Designing a nanobody against a RelE/ParE family toxin

The target is a type II toxin-antitoxin system RelE/ParE family toxin from Pseudomonadota.

Target sequence: MTVFVTKEFARFAHKFRLSADRLLRAAAEVMDGRYDADLGGGVFKQRVAREGGGKSGGFRTIVVFRAGDHSFFVHGFAKSDKANVSAKELKALRQLANVLLGFSDVELRTAQGAGELVEVVRNDEEQDG

Starting nanobody, numbered sequentially along the chain: QVQLVESGGGSVQAGGSLRLSCAASGQTDDILAMGWFRQAPGKEREGVAALIKIASFAYYADSVKGRFTVSLDNAKNTVYLQMNSLKPEDTALYYCAATEHASSRQLNEREWDYWGQGTQVTVSA

Co-folded model of the target and the binder:
Amino acid sequence: MTVFVTKEFARFAHKFRLSADRLLRAAAEVMDGRYDADLGGGVFKQRVAREGGGKSGGFRTIVVFRAGDHSFFVHGFAKSDKANVSAKELKALRQLANVLLGFSDVELRTAQGAGELVEVVRNDEEQDG
Amino acid sequence: QVQLVESGGGSVQAGGSLRLSCAASGQTDDILAMGWFRQAPGKEREGVAALIKIASFAYYADSVKGRFTVSLDNAKNTVYLQMNSLKPEDTALYYCAATEHASSRQLNEREWDYWGQGTQVTVSA
């Protein structure tokens, strides 16, 4: 399984300190059929718990997935900022899913080289630390 | 309902840079993606770059990747095309486009709803 984030989601994850381990775990859960909501068209809502044990709530993330394929984190928001994605947002996210799930391997590598997709990799030093 | 106005075209020597702008106005609330197409003399119009607004996700034609960058200022509904390392083959009339829907390949012109009048880019050898 290969997990990607879009460049905008990478900024969100950095801002809120969402670790690679948490993102990989959340993606694996979606692959196993465990998610907050199936939004259709390969689009899933998935919760990611906050690191550090504070009293703030978790985050909602939008994961694009198809069985036997890659996973893509494309959108994220804090529960305090909004309750859910709007119908208009969902339409746009389904269209993005069509693009991402239609990529050939060459197109996927091209998007990585352009910095539009970043692979999430487990850092063994973070796990040991 | 939606008007698109391009600017920034002009003439440069090969290796030079230009930045195109396209401002969208009117009923822009339903626009899902904005992008750039181009048409060289005697050729069909081809997609250059597009950006899906919800995730700021950009993608490019093979011929321009690594050299061109599309970006969006959401507050102004303005899409930009930064063109670096320009080649004579990039000479074309560049069109801004916008769509209220998307396909698996945002660079198919038949799926774009709104079009600008175009701005000329000329790259001399």

All structures and binding outcomes here are computed predictions, not experimental measurements.

Problem: The starting design is the current lead. Its S56 hydrogen-bonds to target E8, while D30 grazes target K88 and A55 grazes target E8, V74 and L96. What does D30Y+A55N+S56R do?

Solution: The variant is predicted to bind worse and has no reliable pose. Larger side chains at 55 and 56 may crowd the CDR2 loop.

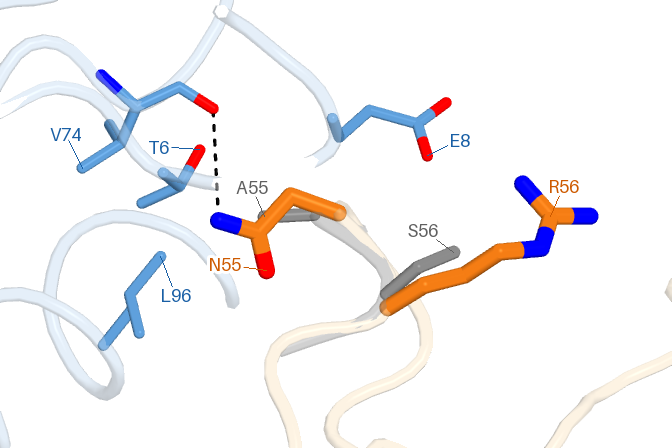
A55N and S56R near target E8, V74 and L96, with old side chains gray, new ones orange and target residues blue. Throughout, dashed lines are the polar contacts of just the one model drawn; only those that persist from model to model count as bonds in the text.

Problem: Binder I54 rests on target E89, A92 and L93, and F57 on target L96, L100, F103, E116 and L117. How does I54F+S56E+F57P fare?

Solution: The modelled interface deteriorates sharply, leaving the pose uncertain. Proline removes a broad hydrophobic contact and glutamate may repel target E8, though no single change can be blamed.

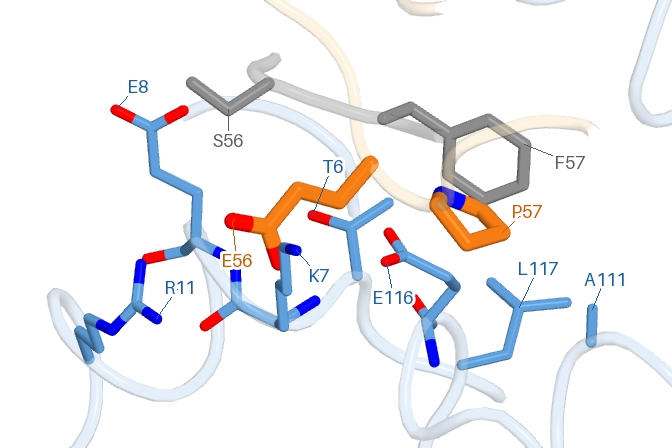
F57P and S56E overlaid on the lead's pose, near target E8, E116 and L117.

Problem: F57Y+Y59F+A102K alters the same F57, along with Y59, which brushes target V99, and A102, which touches target Q95 and hydrogen-bonds to it through the backbone. What follows?

Solution: A much weaker binder is expected, with no dependable placement. A hydroxyl among nonpolar residues or a long, charged lysine could be responsible.

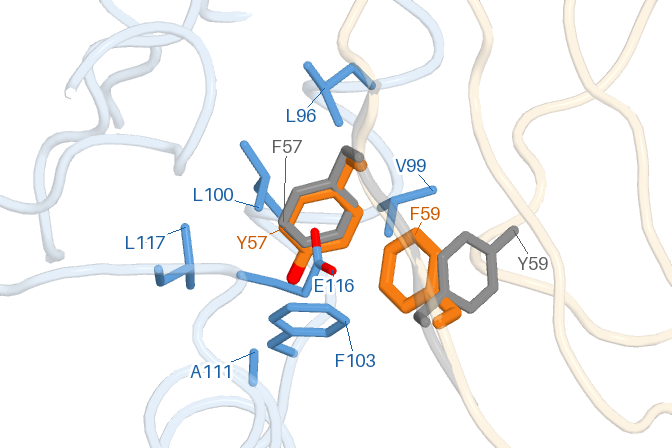
F57Y and Y59F overlaid on the lead's pose, near target V99, L100 and F103.

Problem: Binder L32 lies against target K91, A92 and Q95, and A58 against target E116, with a backbone hydrogen bond. What about L32Y+I54S+A58G, which also replaces the isoleucine on target A92 and L93?

Solution: This is predicted to diminish binding greatly, and no pose is convincing. Small, polar serine may leave the hydrophobic surface under position 54 uncovered.

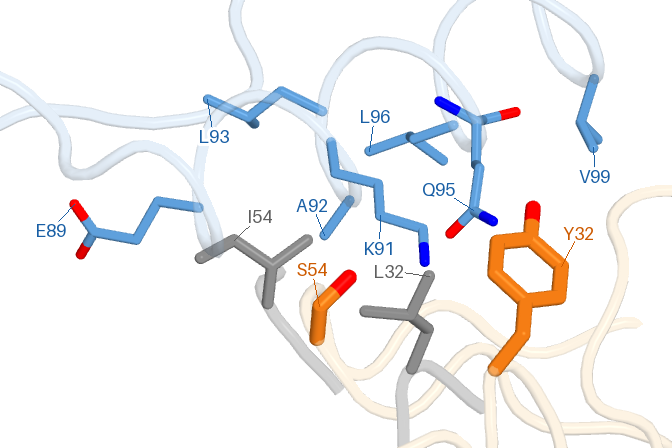
L32Y and I54S near target K91, A92, L93 and Q95.

Problem: Binder A33 has no lasting contact, and H101 and Q106 only skim target Q95 and V99, respectively. What comes of A33G+H101K+Q106F?

Solution: Predicted binding is about unchanged, so the lead stays. K101 forms a backbone hydrogen bond to target Q95, F106 leans on target Q95 and V99, and G33 stays out of contact. The added contacts bring no evident gain.

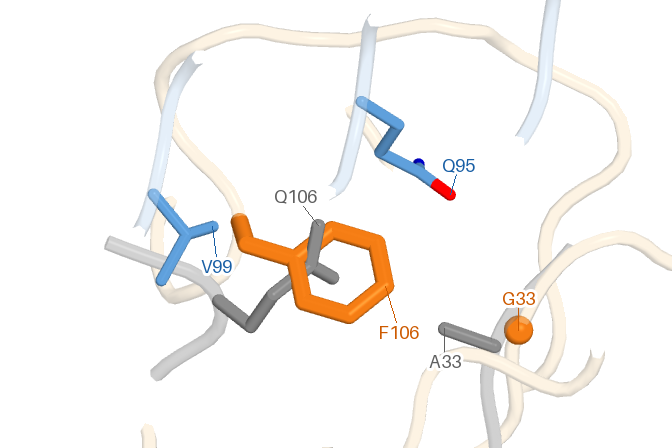
Q106F and A33G with target Q95 and V99.

Problem: Binder R105 forms a salt bridge with target E107, while S104, beside target N98 and V99, makes only light contact, like A55. How does A55G+S104Q+R105N compare?

Solution: It is predicted to bind worse, without a trustworthy pose. Neutral asparagine cannot keep the salt bridge, and glycine may loosen CDR2.

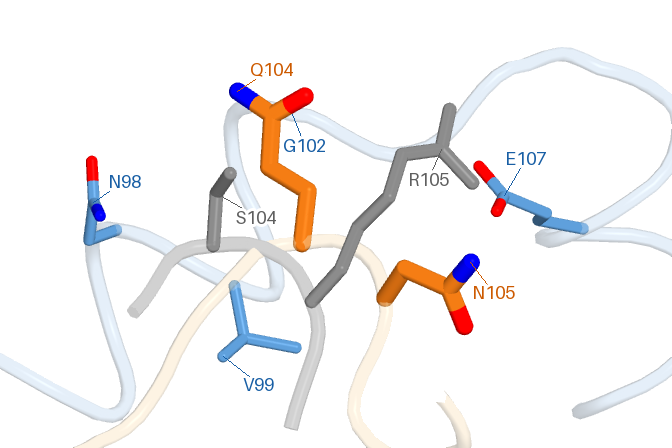
S104Q and R105N near target N98, V99 and E107.

Problem: What does D30Y do alone, at a binder position that just reaches target K88?

Solution: The modelled interface holds about level, and the change is not kept. Y30 also just reaches K88, while binder L32 loses target Q95. The first variant's decline therefore probably involved A55N or S56R.

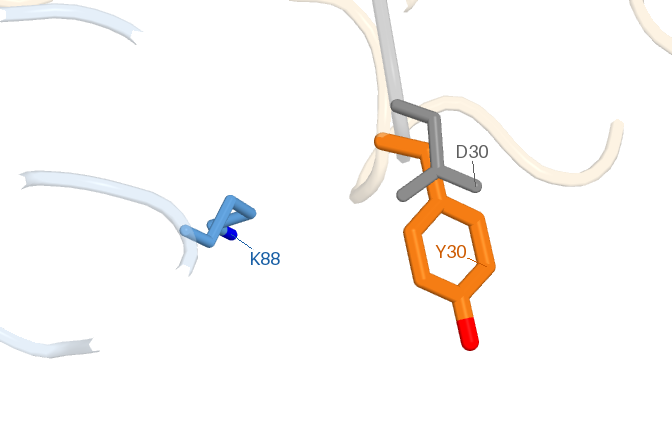
D30Y beside target K88.

Problem: Binder A102 meets target Q95 through packing and a backbone hydrogen bond. What is the effect of A102V?

Solution: It is predicted to boost binding and becomes the current lead. V102 keeps both interactions, although binder L32 loses target Q95 and binder I52 loses target L96. Valine may fit the helix more snugly, but the contacts do not explain the gain.

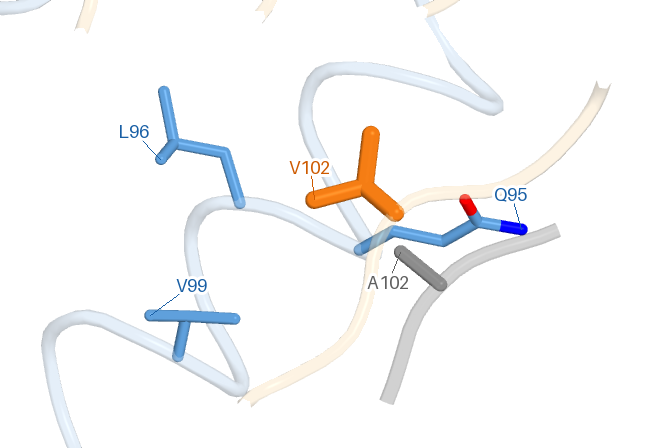
A102V near target Q95, L96 and V99.

Problem: In the lead, L32 touches target K91 and A92, I54 covers target E89, A92 and L93, and H101 skims target Q95. What happens with L32Y+I54E+H101D?

Solution: The variant is expected to be a far weaker binder, and its position is unresolved. Glutamate at 54 would put a negative charge on nonpolar surface beside target E89, a plausible cost.

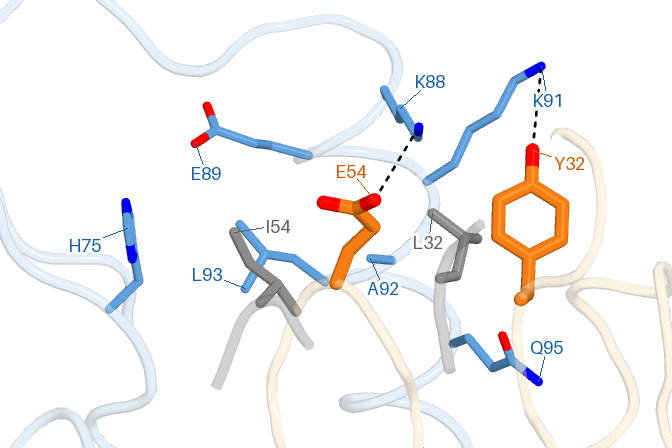
I54E and L32Y near target E89, K91, A92 and L93.

Problem: L32F+F57L+R105H replaces that same L32, the F57 now on target L100, F103, E116 and L117, and an R105 that no longer has a steady partner. What is the result?

Solution: The modelled interface improves, making this the current lead. F32 lies on target Q95, L96 and V99, H105 meets target E107, and L57 keeps only target E116. Binder D29 gains a salt bridge with target K88, and I52 packs against target L96 and V99. These gains may outweigh the reduced contact at 57.

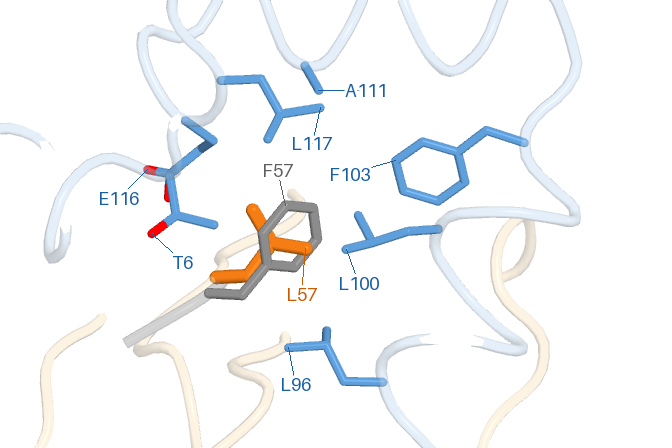
F57L near target L100, F103, E116 and L117.

Problem: The backbone of binder A58 hydrogen-bonds to target E116. How does A58Y fare?

Solution: It is predicted to bind much worse, and no clear pose emerges. A bulky ring probably cannot fit where the backbone approaches the target so closely.

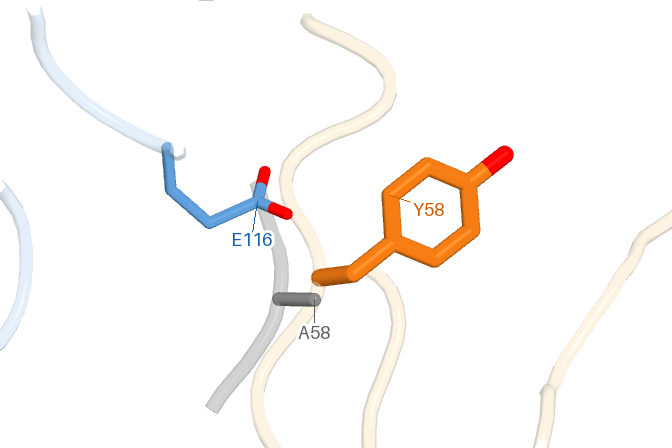
A58Y beside target E116.

Problem: Binder L57 and A58 both engage target E116, and H105 touches target E107. What does L57Q+A58N+H105K do?

Solution: The modelled interface deteriorates badly, with no credible placement. Polar glutamine probably suits the hydrophobic patch near 57 poorly, though the other changes may contribute.

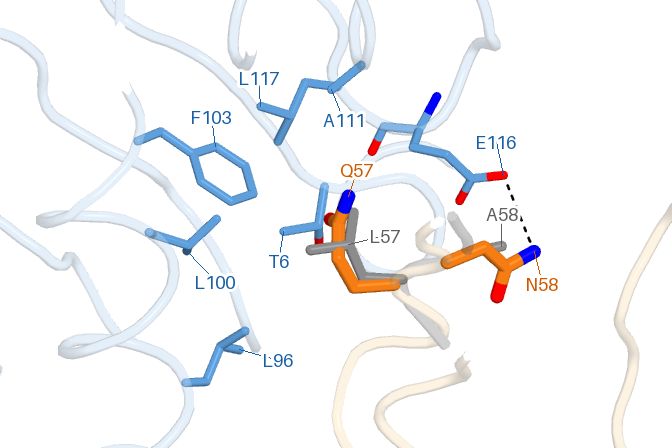
L57Q and A58N near target L100, F103, E116 and L117.

Problem: Binder I54 now covers target A92, L93 and L96, A58 bonds to target E116, and V102 brushes target V99. What about I54V+A58K+V102L?

Solution: A weaker binder is expected. V54 keeps the same partners, K58 keeps the backbone bond and packs against E116, and L102 makes a backbone hydrogen bond to target Q95. Nothing in these contacts accounts for the decline.

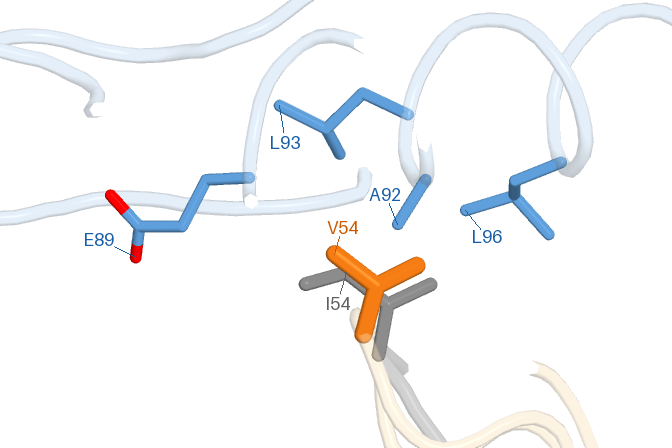
I54V near target A92, L93 and L96.

Problem: Binder F32 sits on target Q95, L96 and V99, while L57 and A58 contact target E116. How does F32Y+L57F+A58G compare?

Solution: It is predicted to bind better and takes over as the current lead. Y32 lies along target K88, K91, A92 and Q95, F57 regains its hydrophobic patch, and G58 keeps the backbone bond. Binder D30 replaces D29 in the salt bridge with target K88, Y59 meets target V99, and Y60 hydrogen-bonds to target E116, while I54 loses target L96.

Broader aromatic packing is a likely reason, though the credit cannot be divided. Y32 and G58 are evidently acceptable here, which casts suspicion on the I54 changes that accompanied them earlier.

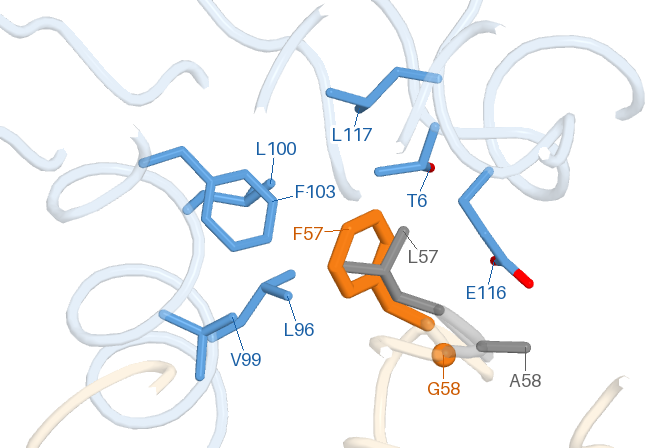
L57F and A58G near target L96, L100, F103, E116 and L117.

Problem: Binder I54 again rests on target E89, A92 and L93. What follows from I54Y?

Solution: The change is predicted to diminish binding sharply. Y54 keeps those partners and even adds hydrogen bonds to target H75 and E89, so the contacts do not explain the loss. The site may prefer isoleucine's compact, nonpolar shape.

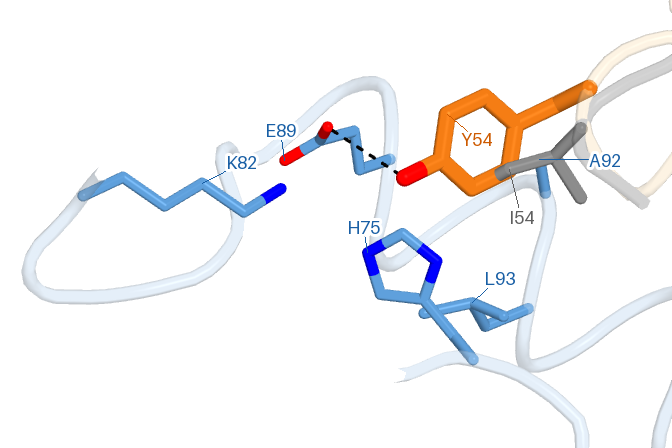
I54Y near target H75, E89, A92 and L93.

Problem: I54Y+H101D+Q106E combines that change with others at H101, which skims target Q95, and Q106, now without steady contact. What happens?

Solution: The variant is predicted to bind far worse, and its pose shifts. Y54 only grazes target A92, D101 still skims Q95, and E106 finds no partner. Since I54Y is damaging alone, it may be enough to explain this.

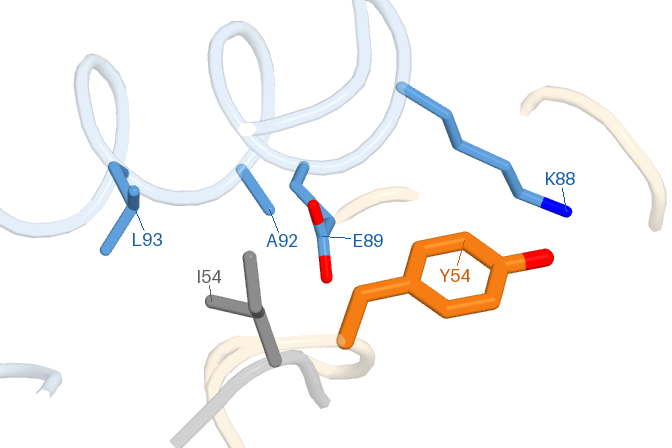
I54Y near target K88, E89, A92 and L93.

Problem: Binder F57 covers its hydrophobic patch and S104 brushes target N98 and V99. H105 packs against target V99, G102, F103 and E107, hydrogen-bonding to E107 and the G102 backbone. What does F57L+S104Q+H105Q do?

Solution: The modelled interface deteriorates steeply. L57 keeps only target E116 and L117, Q104 remains marginal, and Q105 has no lasting contact. Binder I54 gains target L96, but Y32 loses target K88 and V102 loses a backbone bond to target N98. F57L appeared in an earlier gain alongside H105, so giving up both rings together may be the costly part.

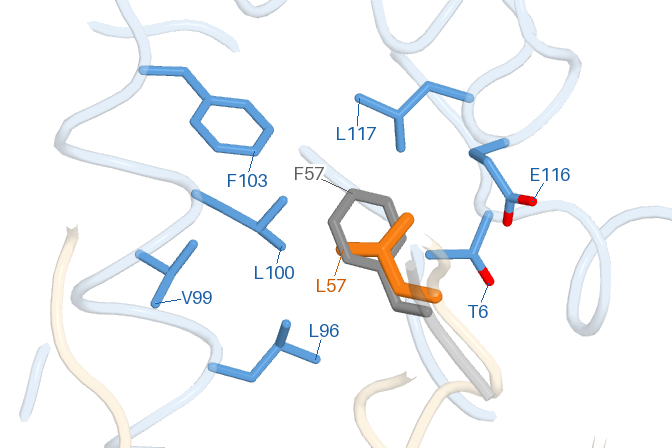
F57L near target L96, L100, F103, E116 and L117.

The best design is the F32Y+L57F+A58G variant, which differs from the start by L32Y+A58G+A102V+R105H. It is predicted to bind far better than the start, with a confidently modelled interface.

Final sequence: QVQLVESGGGSVQAGGSLRLSCAASGQTDDIYAMGWFRQAPGKEREGVAALIKIASFGYYADSVKGRFTVSLDNAKNTVYLQMNSLKPEDTALYYCAATEHVSSHQLNEREWDYWGQGTQVTVSA

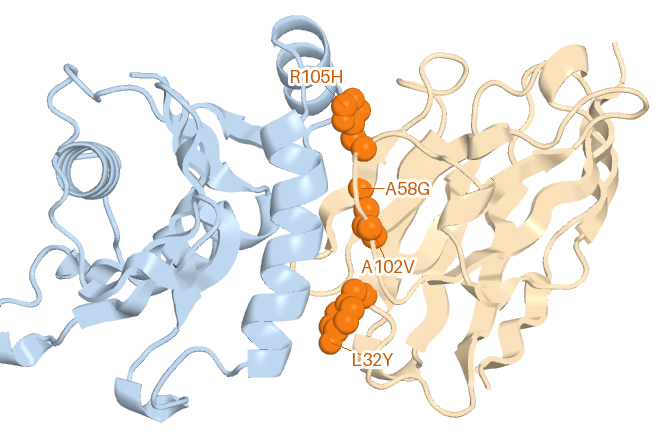
The final complex, with the target pale blue, the binder pale orange and side chains that differ from the start as orange spheres.

The predictions favor a binder that covers the target's helical surface from K88 to L100 and reaches F103, E107 and E116. In CDR2, that means isoleucine at 54 on target A92 and L93, with I52 and Y59 alongside. Position 57 appears best served by phenylalanine on target L96, L100, F103 and L117, although leucine can be tolerated. A small residue at 58 suits the backbone bond to target E116, which binder Y60 also engages.

In CDR1, the models favor an aromatic at 32 and pair an aspartate with target K88. In CDR3, they favor valine at 102 against target Q95, and histidine at 105 against target V99, G102, F103 and E107. Only A102V is shown to help on its own.

The clearest things to avoid are tyrosine at 54 or 58. Every other replacement of I54, and every polar residue or proline at 57, also belongs to a variant predicted to bind worse, though always alongside other changes.